The target is a bacterial plasmid stabilization protein. Its site is a helical face of mixed hydrophobic and acidic side chains, together with the neighboring strands and loops, and the binder is an antibody Fv.

Target sequence: MTYCFHPAAEAEYLECIAWYESKRPGLGFTYLAEFERVMAVVCESPRRYSVEKGPDVRRIGMKRFPYNVLYRETAGAVQVLAVSHHRRRPQYWLGRL

Starting design: VH: QVQLQESGPGLVKPSETLSLTCTVSGFSVSLFYLHWVRQAPGKGLEWLGVIYGSEFKNYNTPFTSRLTISVDTSKNQFSLKLSSVTAADTAVYYCARDDNFYLLHWGQGTLVTVSS VL: EIVLTQSPDFQSVTPKEKVTITCRASQSNVILRHWYQQKPDQSPKLLIKHAKTLESGIPSRFSGSGSGTDFTLTINSLEAEDAATYYCQQYSNKRLTFGQGTKLEIK

Co-folded model of the target and the binder:
């Protein structure tokens, strides 16, 4: 199974990459690599992780960074709904459903 | 299996509109960013634009006044229209799916010749 | 607008040689960069994604490296089948830009 982004989630993700790279050369690549590892695990078993909002929105944490990936399975793909810093207001992404 | 296939007229007259359709299978056009890229004979790759659903389009600057990209979700297709064509628009036109910031899946390309 | 400038434009090479192609971005912090191979009358084929990651099925003689504005594709022991045109590509602000291409021919 493959993944895709909601446009707002993609914007969040790209901003994170740029922000980390601005802090230290190569850190944006480390963040990207961690995100790809997380998404490989999600795409292998989309239903393994905690339900954030029933019936179909789930959450997985990025181990090396203070972010959660919010996703759902739709039309045969995993759609990333948010790449959310731990301190963001819960469920700020609901309008993306 | 993910597949993309371009179709449309191979010959278009100057000043007319070039119109192409990309038919896809193995995924929904509504979930992915979809691109048009062209290549003039003997030249490099030129990105034309991108579409995501009905919400988002972005066109390469030289084409903003002439290019329209659209999606037909019911047919699982997306299309390109390029108005007021000249001989400079003669190229192989490719459709491609965006796989997270790179183009992994491409159509085979279709040559469009602009000639009287 | 981000411009990608490849070097060289053309190189005639002998099998087994190591070949390095460079791609320079006009701006720093362009991190999403990829490499494609295109043989005559074929669609481009993804070789390297995200600077350094080999796409599935691509031979290990291909590698990518770089940071900042400079980006390289290396072929470590060229094969005859590697005669092709190579393009770098970047992604930024929902836009794609390709380098002008590097053509490799076998002597």
């Amino acid at each position: 199974m493959t993944y895709c982004f909601h446009p707002a989630a993609e914007a969040e993700y790209l901003e994170c990459i740029a922000w980390y790279e601005s802090k230290r050369p190569g850190l944006g690549f480390t963040y990207l690599a961690e995100f790809e590892r997380v998404m490989a695990v999600v795409c292998e078993s989309p239903r393994r992780y905690s339900v954030e909002k029933g019936p179909d929105v789930r959450r997985i944490g990025m181990k090396r960074f203070p972010y959660n990936v919010l996703y759902r399975e739709t039309a045969g793909a995993v759609q990333v709904l948010a790449v959310s810093h731990h301190r963001r207001r819960p469920q700020y992404w609901l309008g993306r459903l | 299996q993910v597949q993309l296939q371009e179709s449309g007229p191979g010959l278009v007259k100057p000043s007319e509109t070039l119109s192409l359709t990309c038919t896809v299978s193995g995924f929904s056009v509504s979930l992915f960013y979809l691109h048009w890229v062209r290549q003039a004979p003997g030249k490099g790759l030129e990105w034309l634009g991108v579409i995501y659903g009905s919400e988002f389009k972005n066109y390469n600057t030289p084409f903003t006044s002439r290019l329209t990209i659209s999606v037909d979700t019911s047919k699982n297709q997306f299309s390109l229209k390029l108005s007021s064509v000249t001989a400079a628009d003669t190229a192989v036109y490719y459709c491609a799916r965006d796989d997270n910031f790179y183009l992994l899946h491409w159509g085979q390309g279709t040559l469009v010749t602009v000639s009287s | 607008e981000i411009v990608l400038t490849q070097s060289p434009d053309f190189q005639s090479v002998t099998p087994k040689e190591k070949v390095t192609i460079t791609c320079r971005a006009s701006q720093s912090n362009v991190i999403l960069r990829h490499w494609y191979q295109q043989k005559p009358d074929q669609s481009p084929k993804l070789l390297i994604k995200h600077a350094k990651t080999l796409e599935s099925g691509i031979p290990s003689r291909f590698s990518g490296s770089g940071s900042g504005t400079d980006f390289t594709l290396t072929i470590n022991s060229l094969e005859a089948e590697d005669a092709a045109t190579y393009y770098c590509q970047q992604y930024s602000n929902k836009r794609l830009t390709f380098g002008q291409g590097t053509k490799l021919e076998i002597k």

Every structure and every effect on binding described here is a computed prediction, with nothing measured. Binder residues carry H: or L: for the heavy or light chain, and target residues have no prefix. Numbering is sequential along each chain and follows no antibody scheme. Each trial is built on and compared with the baseline, the best design so far.

## Trial 1: L:K94R

L:Lys94, in CDR-L3, lies against Glu10 and forms a salt bridge with it. Replacing it with arginine is predicted to be helpful, and this becomes the baseline.

L:Arg94 keeps the salt bridge, rests on Pro7 and hydrogen bonds to the Pro7 backbone. Elsewhere, H:Tyr33 reaches Pro7, H:Tyr52 hydrogen bonds to Gln79 and L:Phe71 meets Phe29. The broad guanidinium group probably helps by serving a carboxylate and a backbone carbonyl at once.

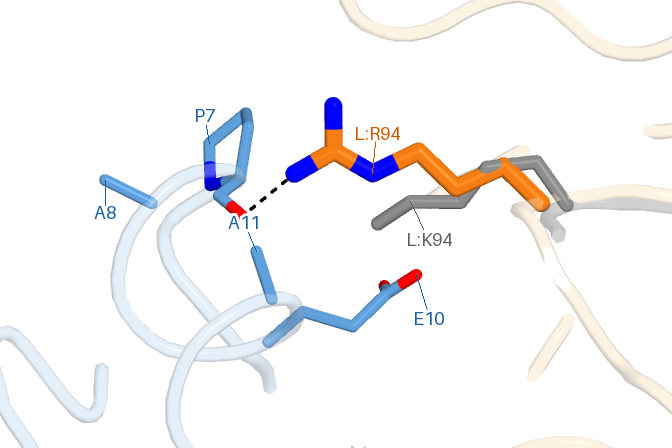
L:K94R beside Pro7, Ala8, Glu10 and Ala11, with the old side chain in gray, the new one in orange and target residues in blue. In every panel, a dashed line is a polar contact in that particular model; the discussion ignores those that don't recur across predictions.

## Trial 2: L:E55Q

L:Glu55, in CDR-L2, has no lasting contact with the target. Removing its charge is predicted to be neutral, so the baseline stays.

The glutamine makes no steady contact either, which likely explains the result. The H:Tyr33 contact with Pro7 and the H:Tyr52 bond to Gln79 drop out at no evident cost.

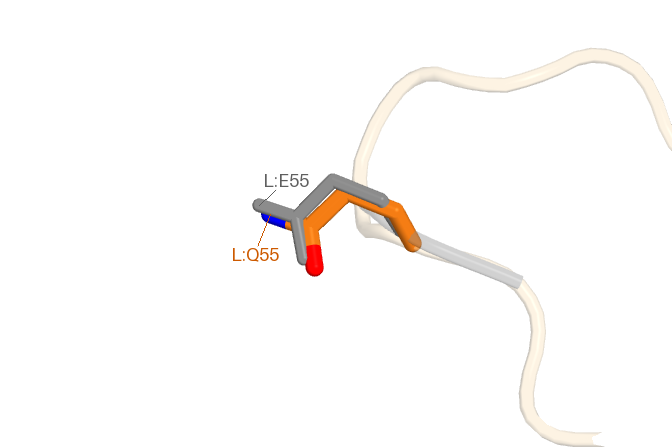
L:E55Q, with no target residue near enough to draw.

## Trial 3: H:K57T

H:Lys57, in CDR-H2, also sits off the interface. Threonine here is predicted to be harmless, but brings no gain and is not kept.

It too stays clear of the target. H:Asn100 gains a hydrogen bond to the Tyr3 backbone while H:Tyr52 loses its bond to Gln79, apparently an even trade.

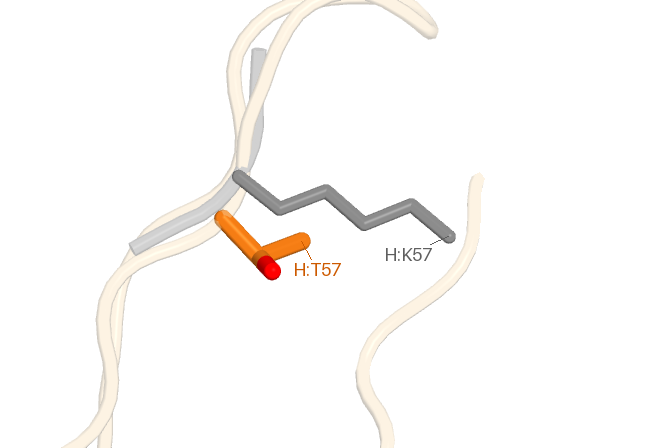
H:K57T, with no target residue in drawing range.

## Trial 4: H:L31F + H:F101Y

H:Leu31, in CDR-H1, rests on Thr74 and Ala75, while H:Phe101, in CDR-H3, nestles among Phe5, Glu10, Tyr13 and Leu14. Enlarging both is predicted to be severely deleterious, and the baseline stands.

The variant cannot be placed reliably on the target, so its contacts are unknown. Crowding at either position is plausible, but the two effects cannot be separated.

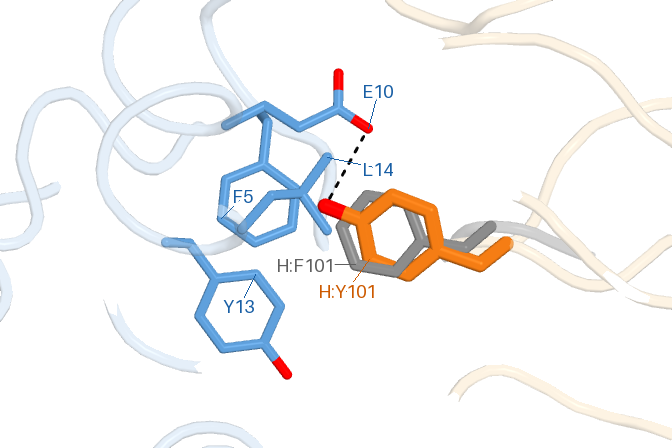
H:F101Y with Phe5, Glu10, Tyr13 and Leu14.

## Trial 5: L:I31W + L:H50W

L:Ile31, in CDR-L1, covers Ile17, Glu21, Gly28 and Phe29, and L:His50, in CDR-L2, lies against the target's Leu32 and Glu36. The double tryptophan is predicted to be very harmful and is dropped.

No trustworthy binding arrangement emerges. Both original side chains already meet the helical face, so there may be no room for one or both indole rings.

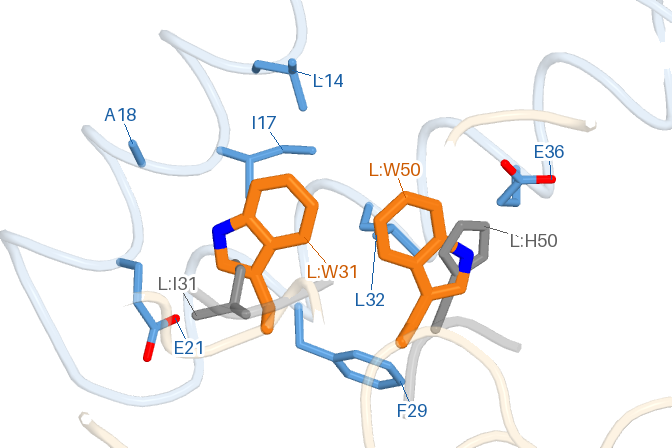
L:I31W + L:H50W with target residues including Ile17, Glu21, Phe29, Leu32 and Glu36.

## Trial 6: H:D99S + H:N100T

In CDR-H3, H:Asp99 only grazes Thr2, while H:Asn100 lies on Tyr3 and hydrogen bonds to it. This pair is predicted to be deleterious and is not carried forward.

H:Thr100 now bonds to Glu10 through both side chain and backbone, and H:Ser99 brushes the same residue. L:Tyr91 loses its bond to Glu10, L:Arg94 its bond to Pro7, and H:Phe32 its contact with Thr2. The loop seems to give up Tyr3 only to compete with the light chain for Glu10.

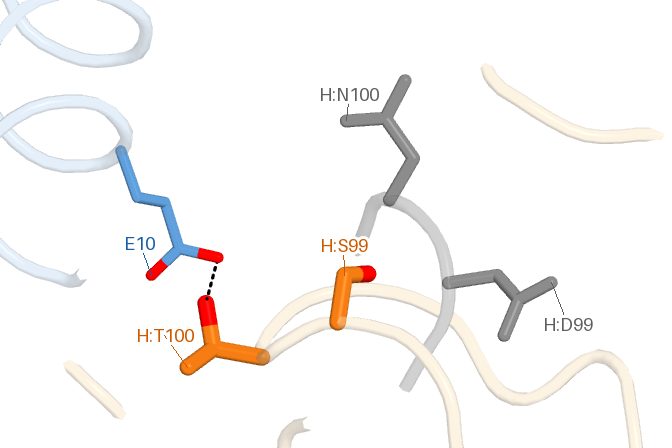
H:D99S + H:N100T near Glu10, with the old binder laid onto the new pose.

## Trial 7: L:Y91I

L:Tyr91, in CDR-L3, hydrogen bonds to Glu10 and leans on Glu10 and Leu14. Isoleucine in its place is predicted to be harmful, so the tyrosine stays.

L:Ile91 holds no steady contact. Several heavy-chain contacts with Pro7, Thr74 and Gln79 also go, although H:Asn100 gains a bond to the Tyr3 backbone. Isoleucine probably lacks the reach for this position, and it has no hydroxyl to offer Glu10.

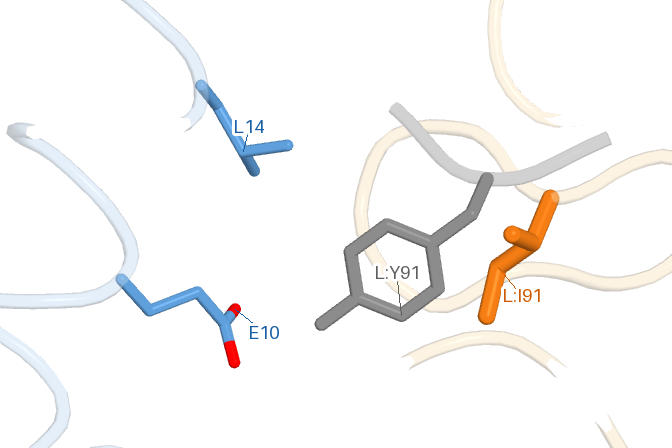
L:Y91I with Glu10 and Leu14.

## Trial 8: H:Y33F + H:N100F

H:Tyr33, in CDR-H1, sits against Pro7 and Glu10, and H:Asn100 bonds to Tyr3. Phenylalanine at both positions is predicted to be strongly deleterious, leaving the baseline unchanged.

The modelled complex is too uncertain to read. Both replacements remove hydrogen-bonding groups and one adds considerable bulk, and either change could be responsible.

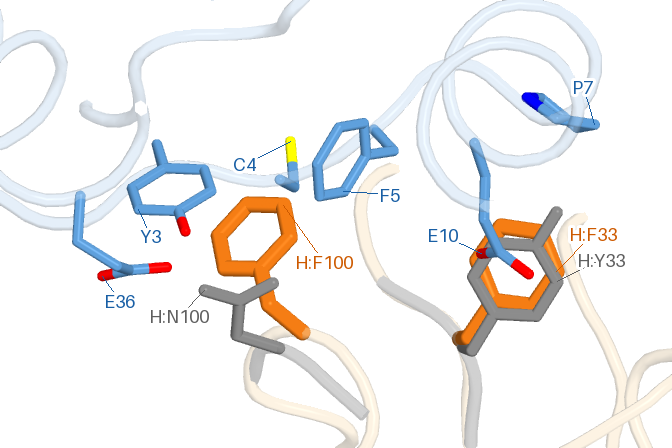
H:Y33F + H:N100F laid onto the earlier design's pose, with Tyr3, Cys4, Phe5, Pro7, Glu10 and Glu36.

## Trial 9: H:F101I + L:A51G

H:Phe101 contacts Phe5, Glu10, Tyr13 and Leu14, and L:Ala51, in CDR-L2, touches Phe29. Trimming both is predicted to be harmful, and neither replacement is kept.

H:Ile101 retains only Tyr13 and Leu14, and both L:Gly51 and L:Phe71 are out of contact with Phe29. H:Asp98 now lies close to Glu10. Repulsion between these acids, lost packing or a more flexible CDR-L2 could each contribute.

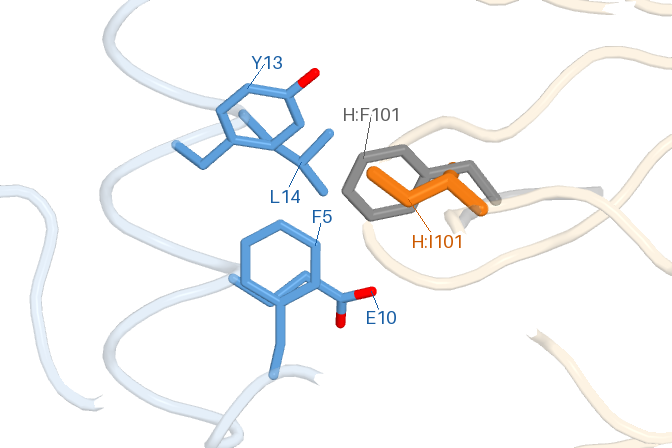
H:F101I with Phe5, Glu10, Tyr13 and Leu14.

## Trial 10: H:L31N + L:R94V

H:Leu31 rests on Thr74 and Ala75, while L:Arg94 links Pro7 and Glu10. The combination is predicted to be deleterious, so the baseline holds.

H:Asn31 bonds to the backbone of Thr74 and Ala75 and touches Ala77, but L:Val94 hardly reaches Glu10. The heavy-chain aromatics also trade contacts, with H:Tyr33 leaving Glu10 and bonding to the Phe5 backbone. Losing the arginine's salt bridge and backbone bond likely outweighs the gains, though this pair does not isolate that effect.

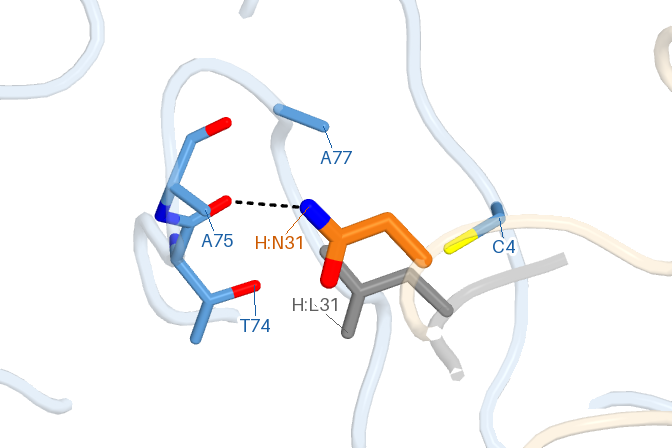
H:L31N with Cys4, Thr74, Ala75 and Ala77.

## Trial 11: H:R97L + L:H50M

H:Arg97, at the base of CDR-H3, just brushes Thr2, and L:His50 meets the target's Leu32 and Glu36. Making both hydrophobic is predicted to be highly harmful, and the variant is set aside.

There is no dependable pose to inspect. L:His50 is also replaced in trial 5, which hints that its polar ring suits Glu36, but H:Arg97 may equally be supporting the shape of its loop.

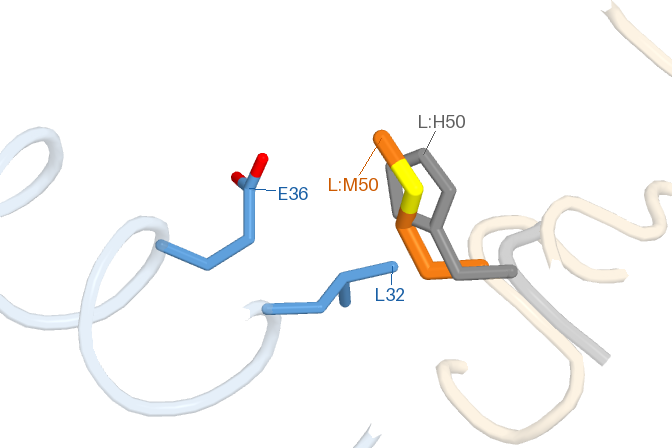
L:H50M with the target's Leu32 and Glu36.

## Trial 12: H:L31I + L:R33Y

H:Leu31 lies on Thr74 and Ala75, whereas L:Arg33, in CDR-L1, has no steady target contact. This pair is predicted to be beneficial, and both replacements join the baseline.

H:Ile31 keeps the leucine's contacts and adds Cys4, while L:Tyr33 stays off the target. H:Asn100 gains a bond to the Tyr3 backbone, and L:Ala51 and L:Phe71 let go of Phe29. The beta-branched isoleucine may fit better beside the strands, or the tyrosine may act indirectly on nearby loops.

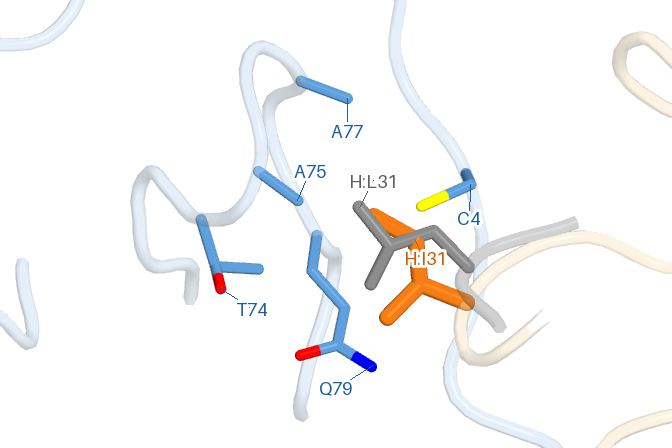
H:L31I with Cys4, Thr74, Ala75, Ala77 and Gln79.

## Trial 13: H:F101N + L:Y91H

H:Phe101 still sits among Phe5, Glu10, Tyr13 and Leu14, and L:Tyr91 bonds to Glu10. Exchanging them for smaller polar residues is predicted to be neutral, and the baseline stays.

Both new side chains only skim the target. However, H:Tyr33 now bonds to Glu10, and H:Asn100 swaps its bond to the Tyr3 backbone for bonds to the Tyr3 and Tyr13 side chains. These probably make up for the losses.

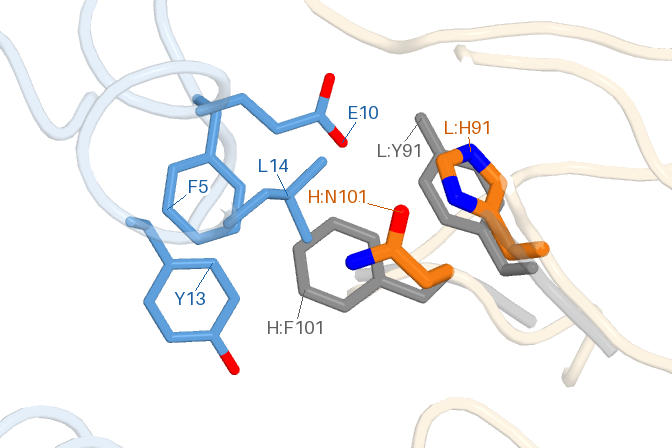
H:F101N + L:Y91H with Phe5, Glu10, Tyr13 and Leu14.

## Trial 14: H:Y52F + L:Y91S

H:Tyr52, in CDR-H2, rests on Pro7 and bonds to Gln79, while L:Tyr91 bonds to Glu10. Replacing both is predicted to be severely harmful, so both tyrosines remain.

H:Phe52 merely grazes Phe5, and L:Ser91 has no lasting contact. H:Ile31 loses Cys4 and Thr74 and H:Tyr33 loses Pro7, though L:Ala51 regains Phe29. The Gln79 bond disappears harmlessly in trials 2 and 3, and trial 7 shows that L:Tyr91 is sensitive, so the serine is the likelier cause.

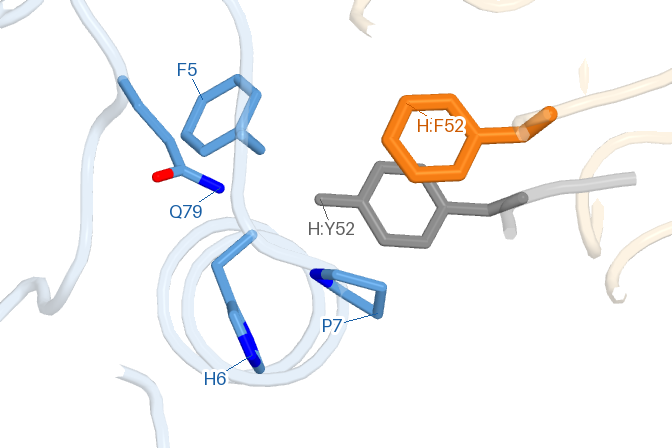
H:Y52F with Phe5, His6, Pro7 and Gln79.

## Trial 15: H:Y52I + H:F101V

H:Tyr52 contacts Pro7 and Gln79, and H:Phe101 contacts Phe5, Glu10, Tyr13 and Leu14. Swapping both rings for branched aliphatic groups is predicted to be harmless, with no gain to carry forward.

H:Ile52 keeps Pro7 and H:Val101 keeps only Leu14. H:Tyr33 again bonds to Glu10, and H:Asn100 shifts its bond to the Tyr3 side chain. These bonds may offset both the lost contacts and the approach of H:Asp98 to Glu10, which also occurs in trial 9.

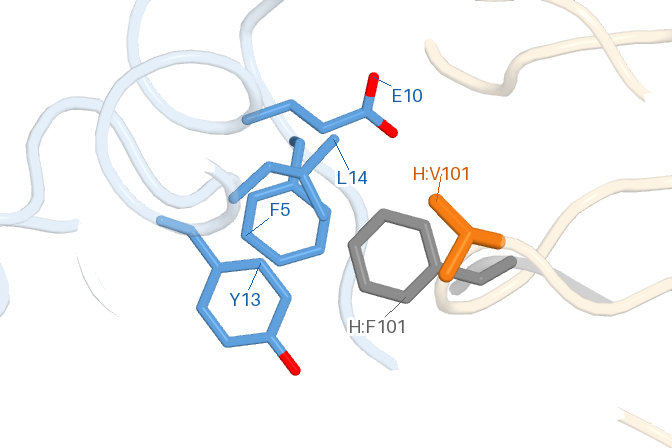
H:F101V with Phe5, Glu10, Tyr13 and Leu14.

## Trial 16: H:D98S + H:F101S

H:Asp98, in CDR-H3, has no steady target contact, while H:Phe101 lies against Phe5, Glu10, Tyr13 and Leu14. Serine at both positions is predicted to be beneficial, making this the new baseline.

Neither serine holds on to the target. H:Tyr33 gains a bond to Glu10, H:Asp99 bonds to Thr2 and H:Phe56 reaches Pro7, while H:Asn100 loses its bond to the Tyr3 backbone and L:Ile31 leaves Gly28. A plausible reading is that removing the ring lets neighbors close in, and removing the acid avoids the repulsion suggested by trials 9 and 15. Neither replacement is tested alone.

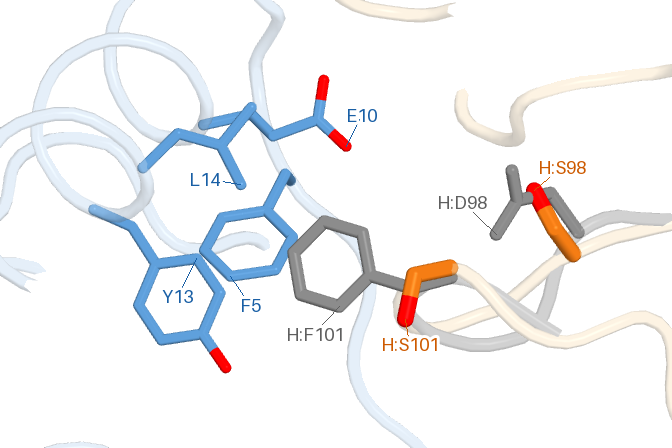
H:D98S + H:F101S with Phe5, Glu10, Tyr13 and Leu14.

## The resulting design

The best design overall comes from trial 16 and carries H:L31I + H:D98S + H:F101S + L:R33Y + L:K94R. It is predicted to be far better than the start, and its interface is modelled with confidence.

Final design: VH: QVQLQESGPGLVKPSETLSLTCTVSGFSVSIFYLHWVRQAPGKGLEWLGVIYGSEFKNYNTPFTSRLTISVDTSKNQFSLKLSSVTAADTAVYYCARSDNSYLLHWGQGTLVTVSS VL: EIVLTQSPDFQSVTPKEKVTITCRASQSNVILYHWYQQKPDQSPKLLIKHAKTLESGIPSRFSGSGSGTDFTLTINSLEAEDAATYYCQQYSNRRLTFGQGTKLEIK

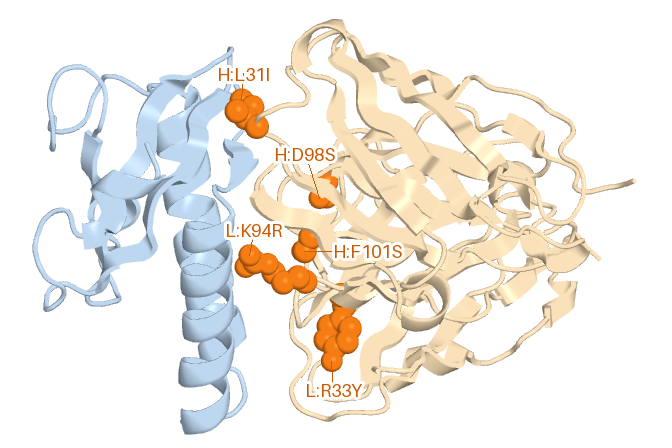
The whole final complex, with the target in pale blue, the binder in pale orange and side chains that differ from the start as orange spheres.

## What this target wants

The predictions favor surrounding Glu10 with hydrogen-bond donors and positive charge: L:Tyr91, H:Tyr33 and L:Arg94, which also holds the Pro7 backbone. The arginine and L:Tyr91 have the clearest support, since each is tested by a single replacement.

In CDR-H3 they favor compact polar side chains. In the final model H:Asn100 bonds to Tyr3, Tyr13 and Glu36, and H:Asp99 to Thr2, flanked by H:Ser98 and H:Ser101. The original H:Phe101 is dispensable despite its extensive packing.

Around this center they favor hydrophobic and aromatic packing: H:Ile31 and H:Phe32 near Cys4, H:Tyr52 and H:Phe56 on Pro7, and L:Ile31 on Ile17 and Phe29. The polar ring of L:His50 covers the target's Leu32 and Glu36.

The predictions argue against stripping partners from Glu10 without compensation, and suggest avoiding an acid at H:98 once H:101 is small. They also disfavor adding large rings where the surfaces already meet, or replacing L:His50, although those warnings rest only on paired replacements.